Side-chain swaps in a nanobody against a Paracoccaceae FeoA family protein

The site on this FeoA family protein from Paracoccaceae posed a mixed chemical problem. It spanned helices, strands and loops, and set apolar side chains among polar ones and glycines, which offer only backbone. All structures and binding outcomes described here were computed rather than measured.

Target sequence: MSPHFQPLALSPTGASVAVAALIGGREMQRRMTELGIVVGRELRVIRGGSAGPLVVAVGETRLALGQELSRKILVTIAP

Starting nanobody: QVQLVESGGGSVQAGGSLRLSCAASGSLSDVIVFGWFRQAPGKEREGVAALLVSTGKTYYANSVKGRFTVSLDNAKNTVYLQMNSLKPEDTALYYCAAITKNSPGTSYEELFNYWGQGTQVTVSA

Predicted complex (target, then binder):
Amino acid sequence: MSPHFQPLALSPTGASVAVAALIGGREMQRRMTELGIVVGRELRVIRGGSAGPLVVAVGETRLALGQELSRKILVTIAP
Amino acid sequence: QVQLVESGGGSVQAGGSLRLSCAASGSLSDVIVFGWFRQAPGKEREGVAALLVSTGKTYYANSVKGRFTVSLDNAKNTVYLQMNSLKPEDTALYYCAAITKNSPGTSYEELFNYWGQGTQVTVSA
Repeated sequence: MSPHFQPLALSPTGASVAVAALIGGREMQRRMTELGIVVGRELRVIRGGSAGPLVVAVGETRLALGQELSRKILVTIAP
Repeated sequence: QVQLVESGGGSVQAGGSLRLSCAASGSLSDVIVFGWFRQAPGKEREGVAALLVSTGKTYYANSVKGRFTVSLDNAKNTVYLQMNSLKPEDTALYYCAAITKNSPGTSYEELFNYWGQGTQVTVSA
């Protein structure tokens, strides 16, 4: 059983999570930062990405994230 | 390119303590997470502890929480696993591992794309 973080791509619909770390190259991390996905940010999973793009709410904004990007965002379950 | 070399394994009686060291070298600016795994004979390898480099935040498997502590000495580029109150069921080959920016990100263990060769810990009753 793993410690308490995982790729955002594995988060189920309805989960509230917090960004623990961003992995990926400098360009990919820049793109995430421009979208407001930074360490400590709380995200709500609107639709899980098990079979397609993952949709998250970042405050009032909804973002559709492809599997490659969502696998590079490590999250914990928000309390 | 990251190289990880574990040391500090050995034999100890139940209730004892050991500190494992993991010397890291290479492209360390690419490392996002350091982790410890273990594999007991006949069992699947399991995650034990993890440390996020950017924040210093640590995470533990429930079976070791309160007994094990992971830490990083940035000056020495060395990751430690302090293991207290050891039990016979902690007997295993312990691995240091790292997640870098190039990780494929498919499962917890598969996130770790660099691995050491392991150090044996044996806890006798």

Numbering runs sequentially along each chain, without an antibody scheme. Each round made swaps in the nanobody and was compared with the parent, the best design up to that point.

The Y59→I variant was predicted to bind more weakly than the starting design. The CDR2 tyrosine had rested against target H4, F5 and T76. The variant could not be placed confidently, so its contacts offered no explanation.

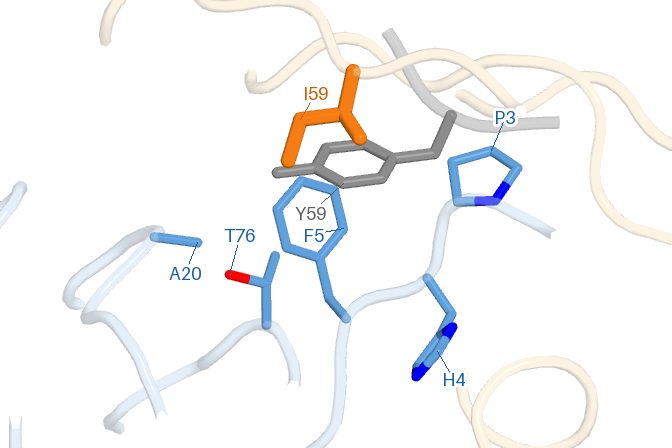
Y59→I near target H4, F5 and T76, with the old side chain gray, the new one orange and target residues blue. Dashes in these pictures mark polar contacts in a single prediction; the description keeps to bonds found in a majority of the models.

I32→V + S103→G hurt predicted binding. I32 in CDR1 had touched target I23, and S103 in CDR3 had made a backbone hydrogen bond with target K72. Both swaps removed side-chain atoms, but the pose was uncertain and neither could be singled out.

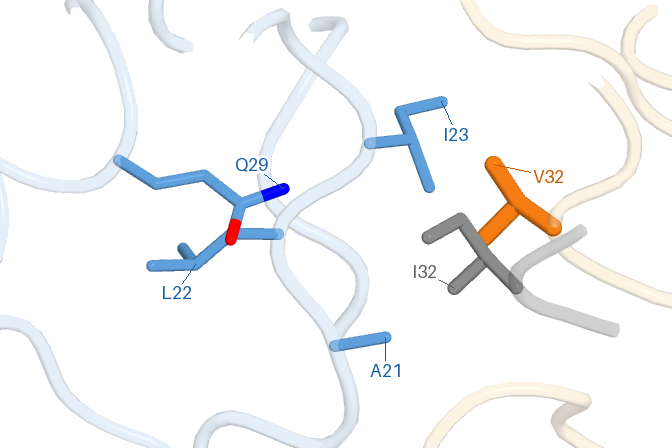
I32→V near target A21, L22 and I23.

With L52→I, binding was expected to be stronger. The CDR2 leucine had met target F5, A20 and A21, whereas isoleucine met only A21. Fewer contacts did not explain a gain, although the different branching may have fitted the target strand better. This variant became the parent.

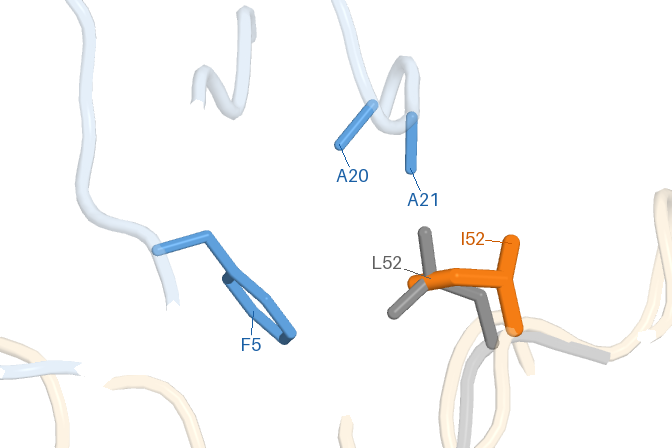
L52→I near target F5, A20 and A21.

Y59→N + L111→E brought a steep fall in predicted affinity. Y59 had covered target H4, F5 and T76, and L111 in CDR3 had covered target F5, P7 and L74. No reliable pose emerged, but placing polar and charged groups against this largely apolar surface was plausibly costly.

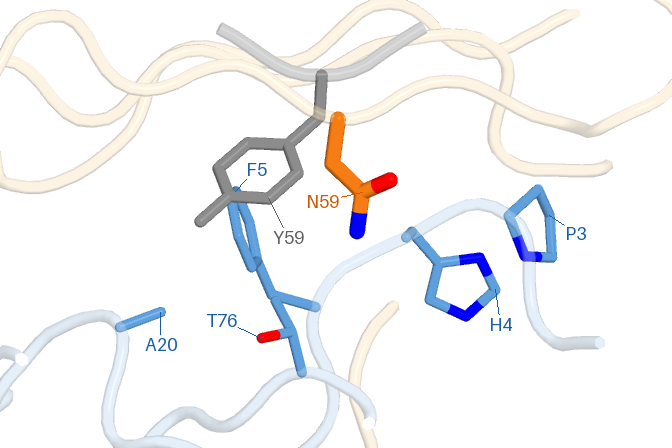
Y59→N near target H4, F5 and T76.

The L111→W variant far underperformed the parent in the model. Tryptophan kept target P7 and L74, reached Q6 and R71, and hydrogen-bonded to the R71 backbone. However, both it and nanobody V33 lost target F5, suggesting that the large ring disturbed a close fit.

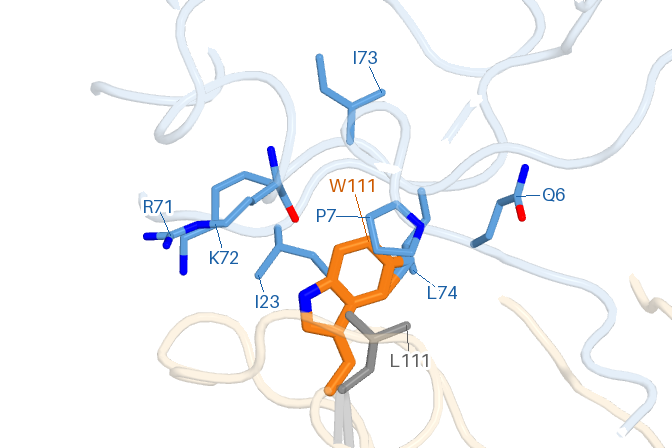
L111→W near target Q6, P7, R71 and L74.

Y59→L + T106→W gave a seemingly stronger binder in the modelled complex. Leucine retained only target F5. In CDR3, threonine had grazed target P7 and L10, whereas tryptophan lay against the helical residues A9, L10, Q67 and R71, a surface suited to a broad ring. The pose shifted, and backbone hydrogen bonds formed from nanobody N102 to target I23 and from nanobody S103 and G105 to target R71. Nanobody A50 and I52 lost their hold on target F5 and A21, respectively, and K101 lost its backbone bond to target G24. The swaps were not separated here, and both were carried forward.

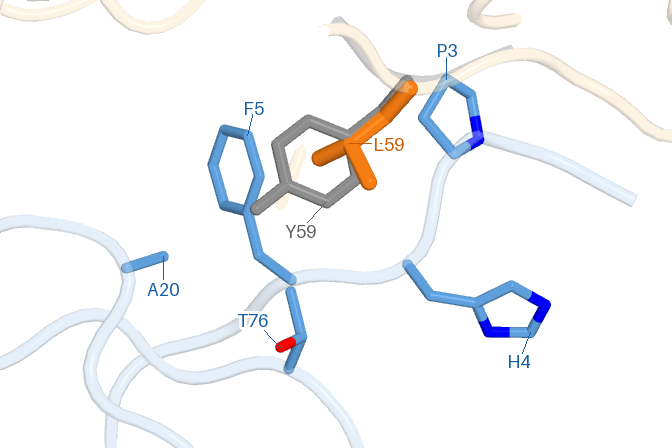
Y59→L near target H4, F5 and T76.

K57→R was roughly neutral for predicted binding. The CDR2 lysine had no stable partner, while arginine touched and hydrogen-bonded to target T76. Such a bond may only have repaid the cost of displacing water. The parent was retained.

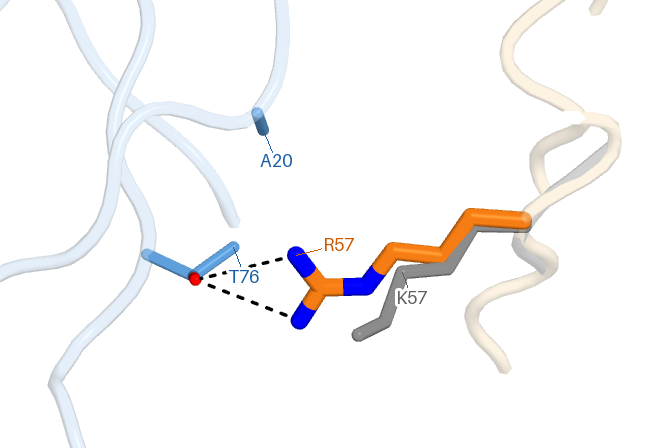
K57→R near target A20 and T76.

For I52→V + L59→I, expected binding was weaker than the parent's. Residue 52 moved from target A20 to F5, and residue 59 added target P3 and H4, but nanobody F112 lost F5. As in the first round, isoleucine at 59 accompanied a decline, perhaps because branching next to the backbone fitted poorly.

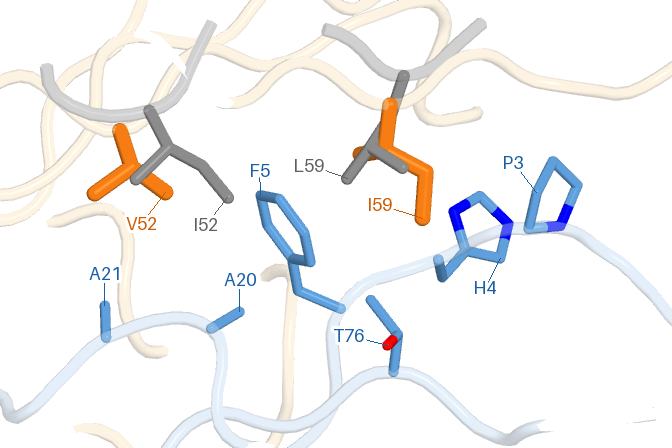
L59→I + I52→V near target P3, H4, F5 and A20.

I32→V + V33→I + L59→Y + W106→T lowered predicted affinity. The two CDR1 residues kept target I23 and F5, and tyrosine regained target H4 and T76. Threonine, however, gave up the helical surface, and the backbone bonds from nanobody N102, S103 and G105 disappeared, which probably outweighed the gains.

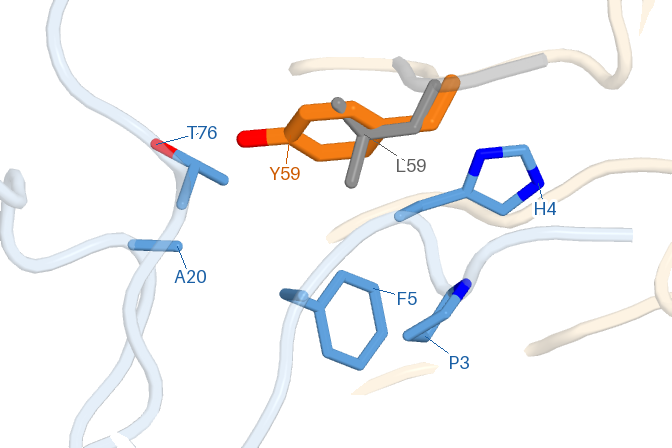
L59→Y near target H4, F5 and T76.

The P104→F + Y108→R variant fell far short of the parent in the model. Phenylalanine traded a backbone hydrogen bond with target R71 for side-chain contact. Y108 in CDR3 had lain on target P3 and F5; arginine still touched F5 and bonded to target S2 and the P3 and F5 backbone. These polar contacts apparently did not compensate for the lost ring and the lost bonds from nanobody N102, S103 and G105.

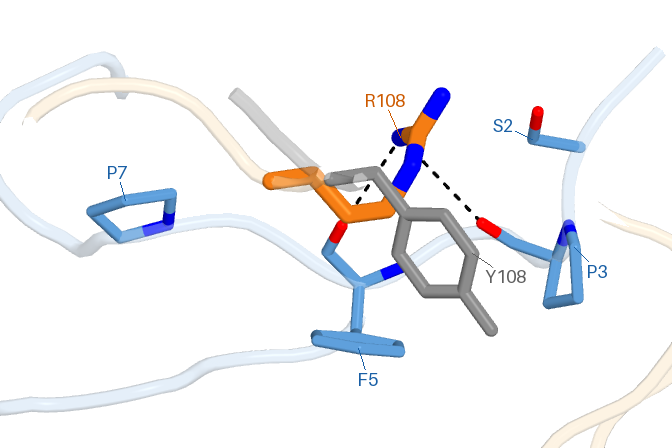
Y108→R near target S2, P3 and F5.

The modelled S54→G variant appeared to be a weaker binder. The CDR2 serine had only brushed target V39, and glycine made no lasting contact. So small a change explained little, though glycine may have loosened the loop.

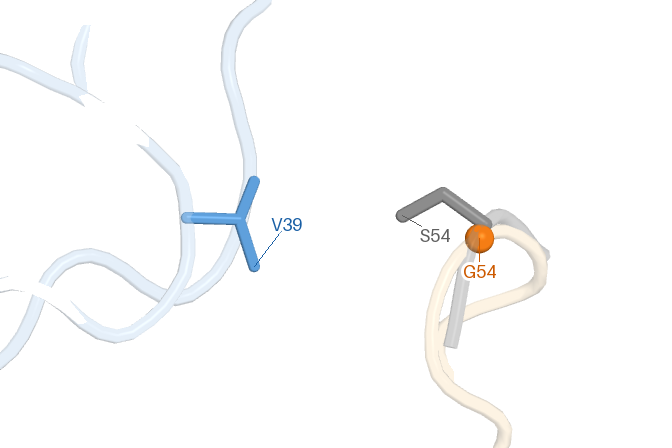
S54→G near target V39.

A50→I + Y108→R severely hurt predicted binding. Isoleucine in CDR2 met target F5 more fully than alanine had, but arginine left target P3 and F5 for Q6. The pose moved, and the backbone bonds from nanobody N102, S103 and G105 were again lost. Arginine at 108 had now accompanied two large declines, though it was never tested alone.

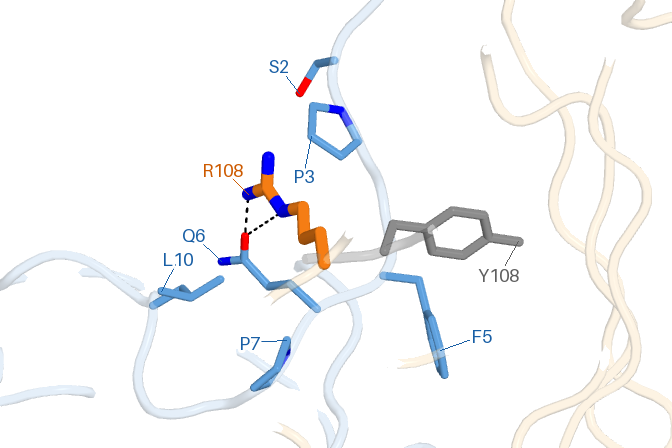
Y108→R near target P3, F5 and Q6.

With K57→R + L59→Y + P104→V + W106→T, binding was expected to be much weaker. Tyrosine added target T76, but arginine and valine found no steady partner, and threonine kept only R71 of the helical surface. In the shifted pose, nanobody I32 and N102 also left target I23. Removal of the tryptophan was a likely contributor.

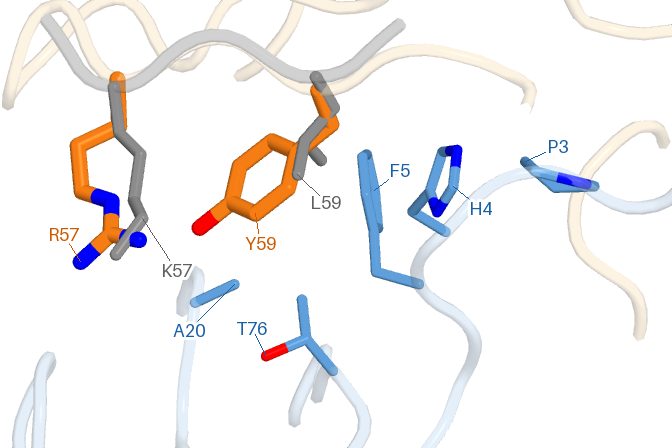
L59→Y + K57→R near target F5, A20 and T76.

I32→L + S103→G + Y108→G + L111→Y sharply reduced predicted affinity. Leucine added target A21, and tyrosine reached target I23 and bonded to the backbone of R71 and I73. However, G103 lost its bond to target R71, and nanobody residues 99, 108 and 111 all lost target F5. Uncovering that ring probably cost more than the new contacts returned.

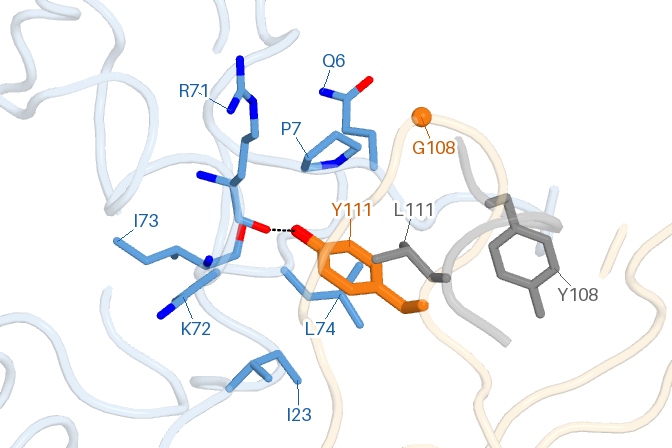
L111→Y + Y108→G near target P7, I23, R71 and L74.

The Y108→P variant performed far below the parent in the model. Proline touched target Q6 instead of P3 and F5, and nanobody W106 lost target A9 and L10. The tyrosine may therefore have both covered the target's N-terminal loop and helped seat the tryptophan, although proline's constrained backbone could also have mattered.

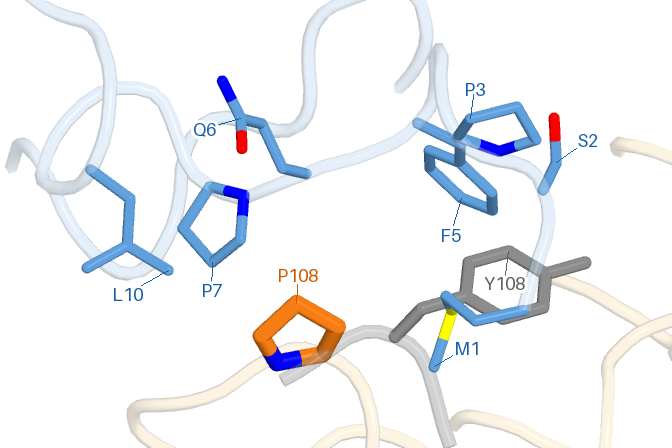
Y108→P near target P3, F5 and Q6.

K57→R + I99→L + K101→I + P104→K yielded a seemingly stronger binder when modelled. Arginine again bonded to target T76. In CDR3, L99 kept target F5 and added L74, while I101 rested on target G24 and removed a positive charge near target R26. K104 only skimmed target R71, without proline's backbone bond, and nanobody N102 lost its bond to target I23. Better apolar packing and less repulsion were plausible causes, but only K57→R had been tested alone, with little effect. All four swaps entered the parent.

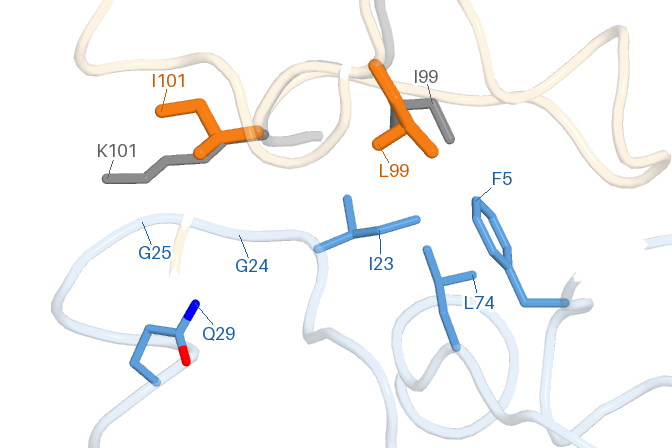
I99→L + K101→I near target F5, G24 and L74.

W106→S greatly hurt predicted binding. Serine merely grazed target P7 and L10, abandoning the surface formed by A9, L10, Q67 and R71, and nanobody S103 and G105 lost their bonds to target R71. This single swap suggested that the tryptophan both covered the helices and steadied CDR3.

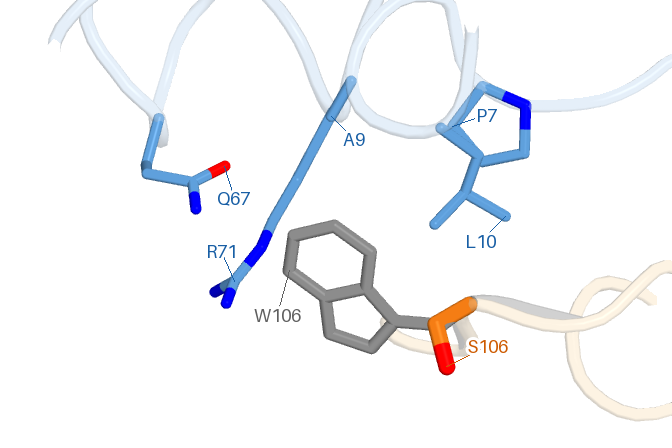
W106→S near target A9, L10, Q67 and R71.

The best design overall carried L52→I + K57→R + Y59→L + I99→L + K101→I + P104→K + T106→W. Its interface was modelled with confidence, and it was predicted to bind far better than the start.

Final nanobody: QVQLVESGGGSVQAGGSLRLSCAASGSLSDVIVFGWFRQAPGKEREGVAALIVSTGRTLYANSVKGRFTVSLDNAKNTVYLQMNSLKPEDTALYYCAALTINSKGWSYEELFNYWGQGTQVTVSA

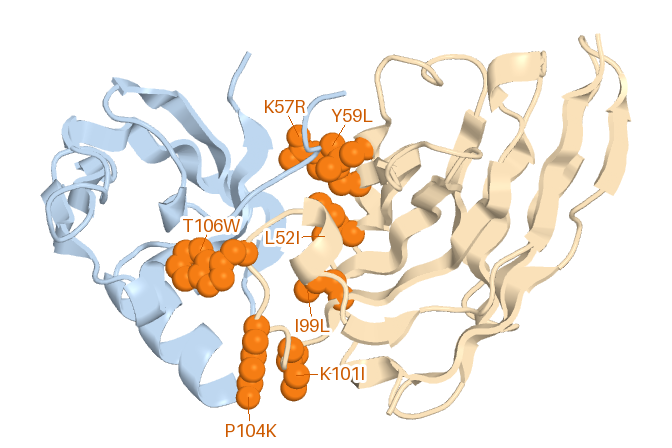
The final complex, with the target pale blue, the nanobody pale orange and side chains differing from the start as orange spheres.

The predictions favored apolar and aromatic side chains around target F5, supplied by nanobody V33, L59, L99, Y108, L111 and F112, with Y108 also covering target P3 and H4. They favored tryptophan at 106 against target A9, L10, Q67 and R71, with backbone bonds from nanobody S103 and G105 to R71. At the edges, nanobody isoleucines at 32, 52 and 101 met target I23, A20 and G24, respectively, although only I52 was shown to help by itself. The predictions disfavored small residues at 106, loss of the ring at 108, bulky or acidic replacements at 111, isoleucine or asparagine at 59, and glycine at 54, some of these only in combination with other swaps. Added hydrogen bonds were not expected to make up for disturbed packing around target F5.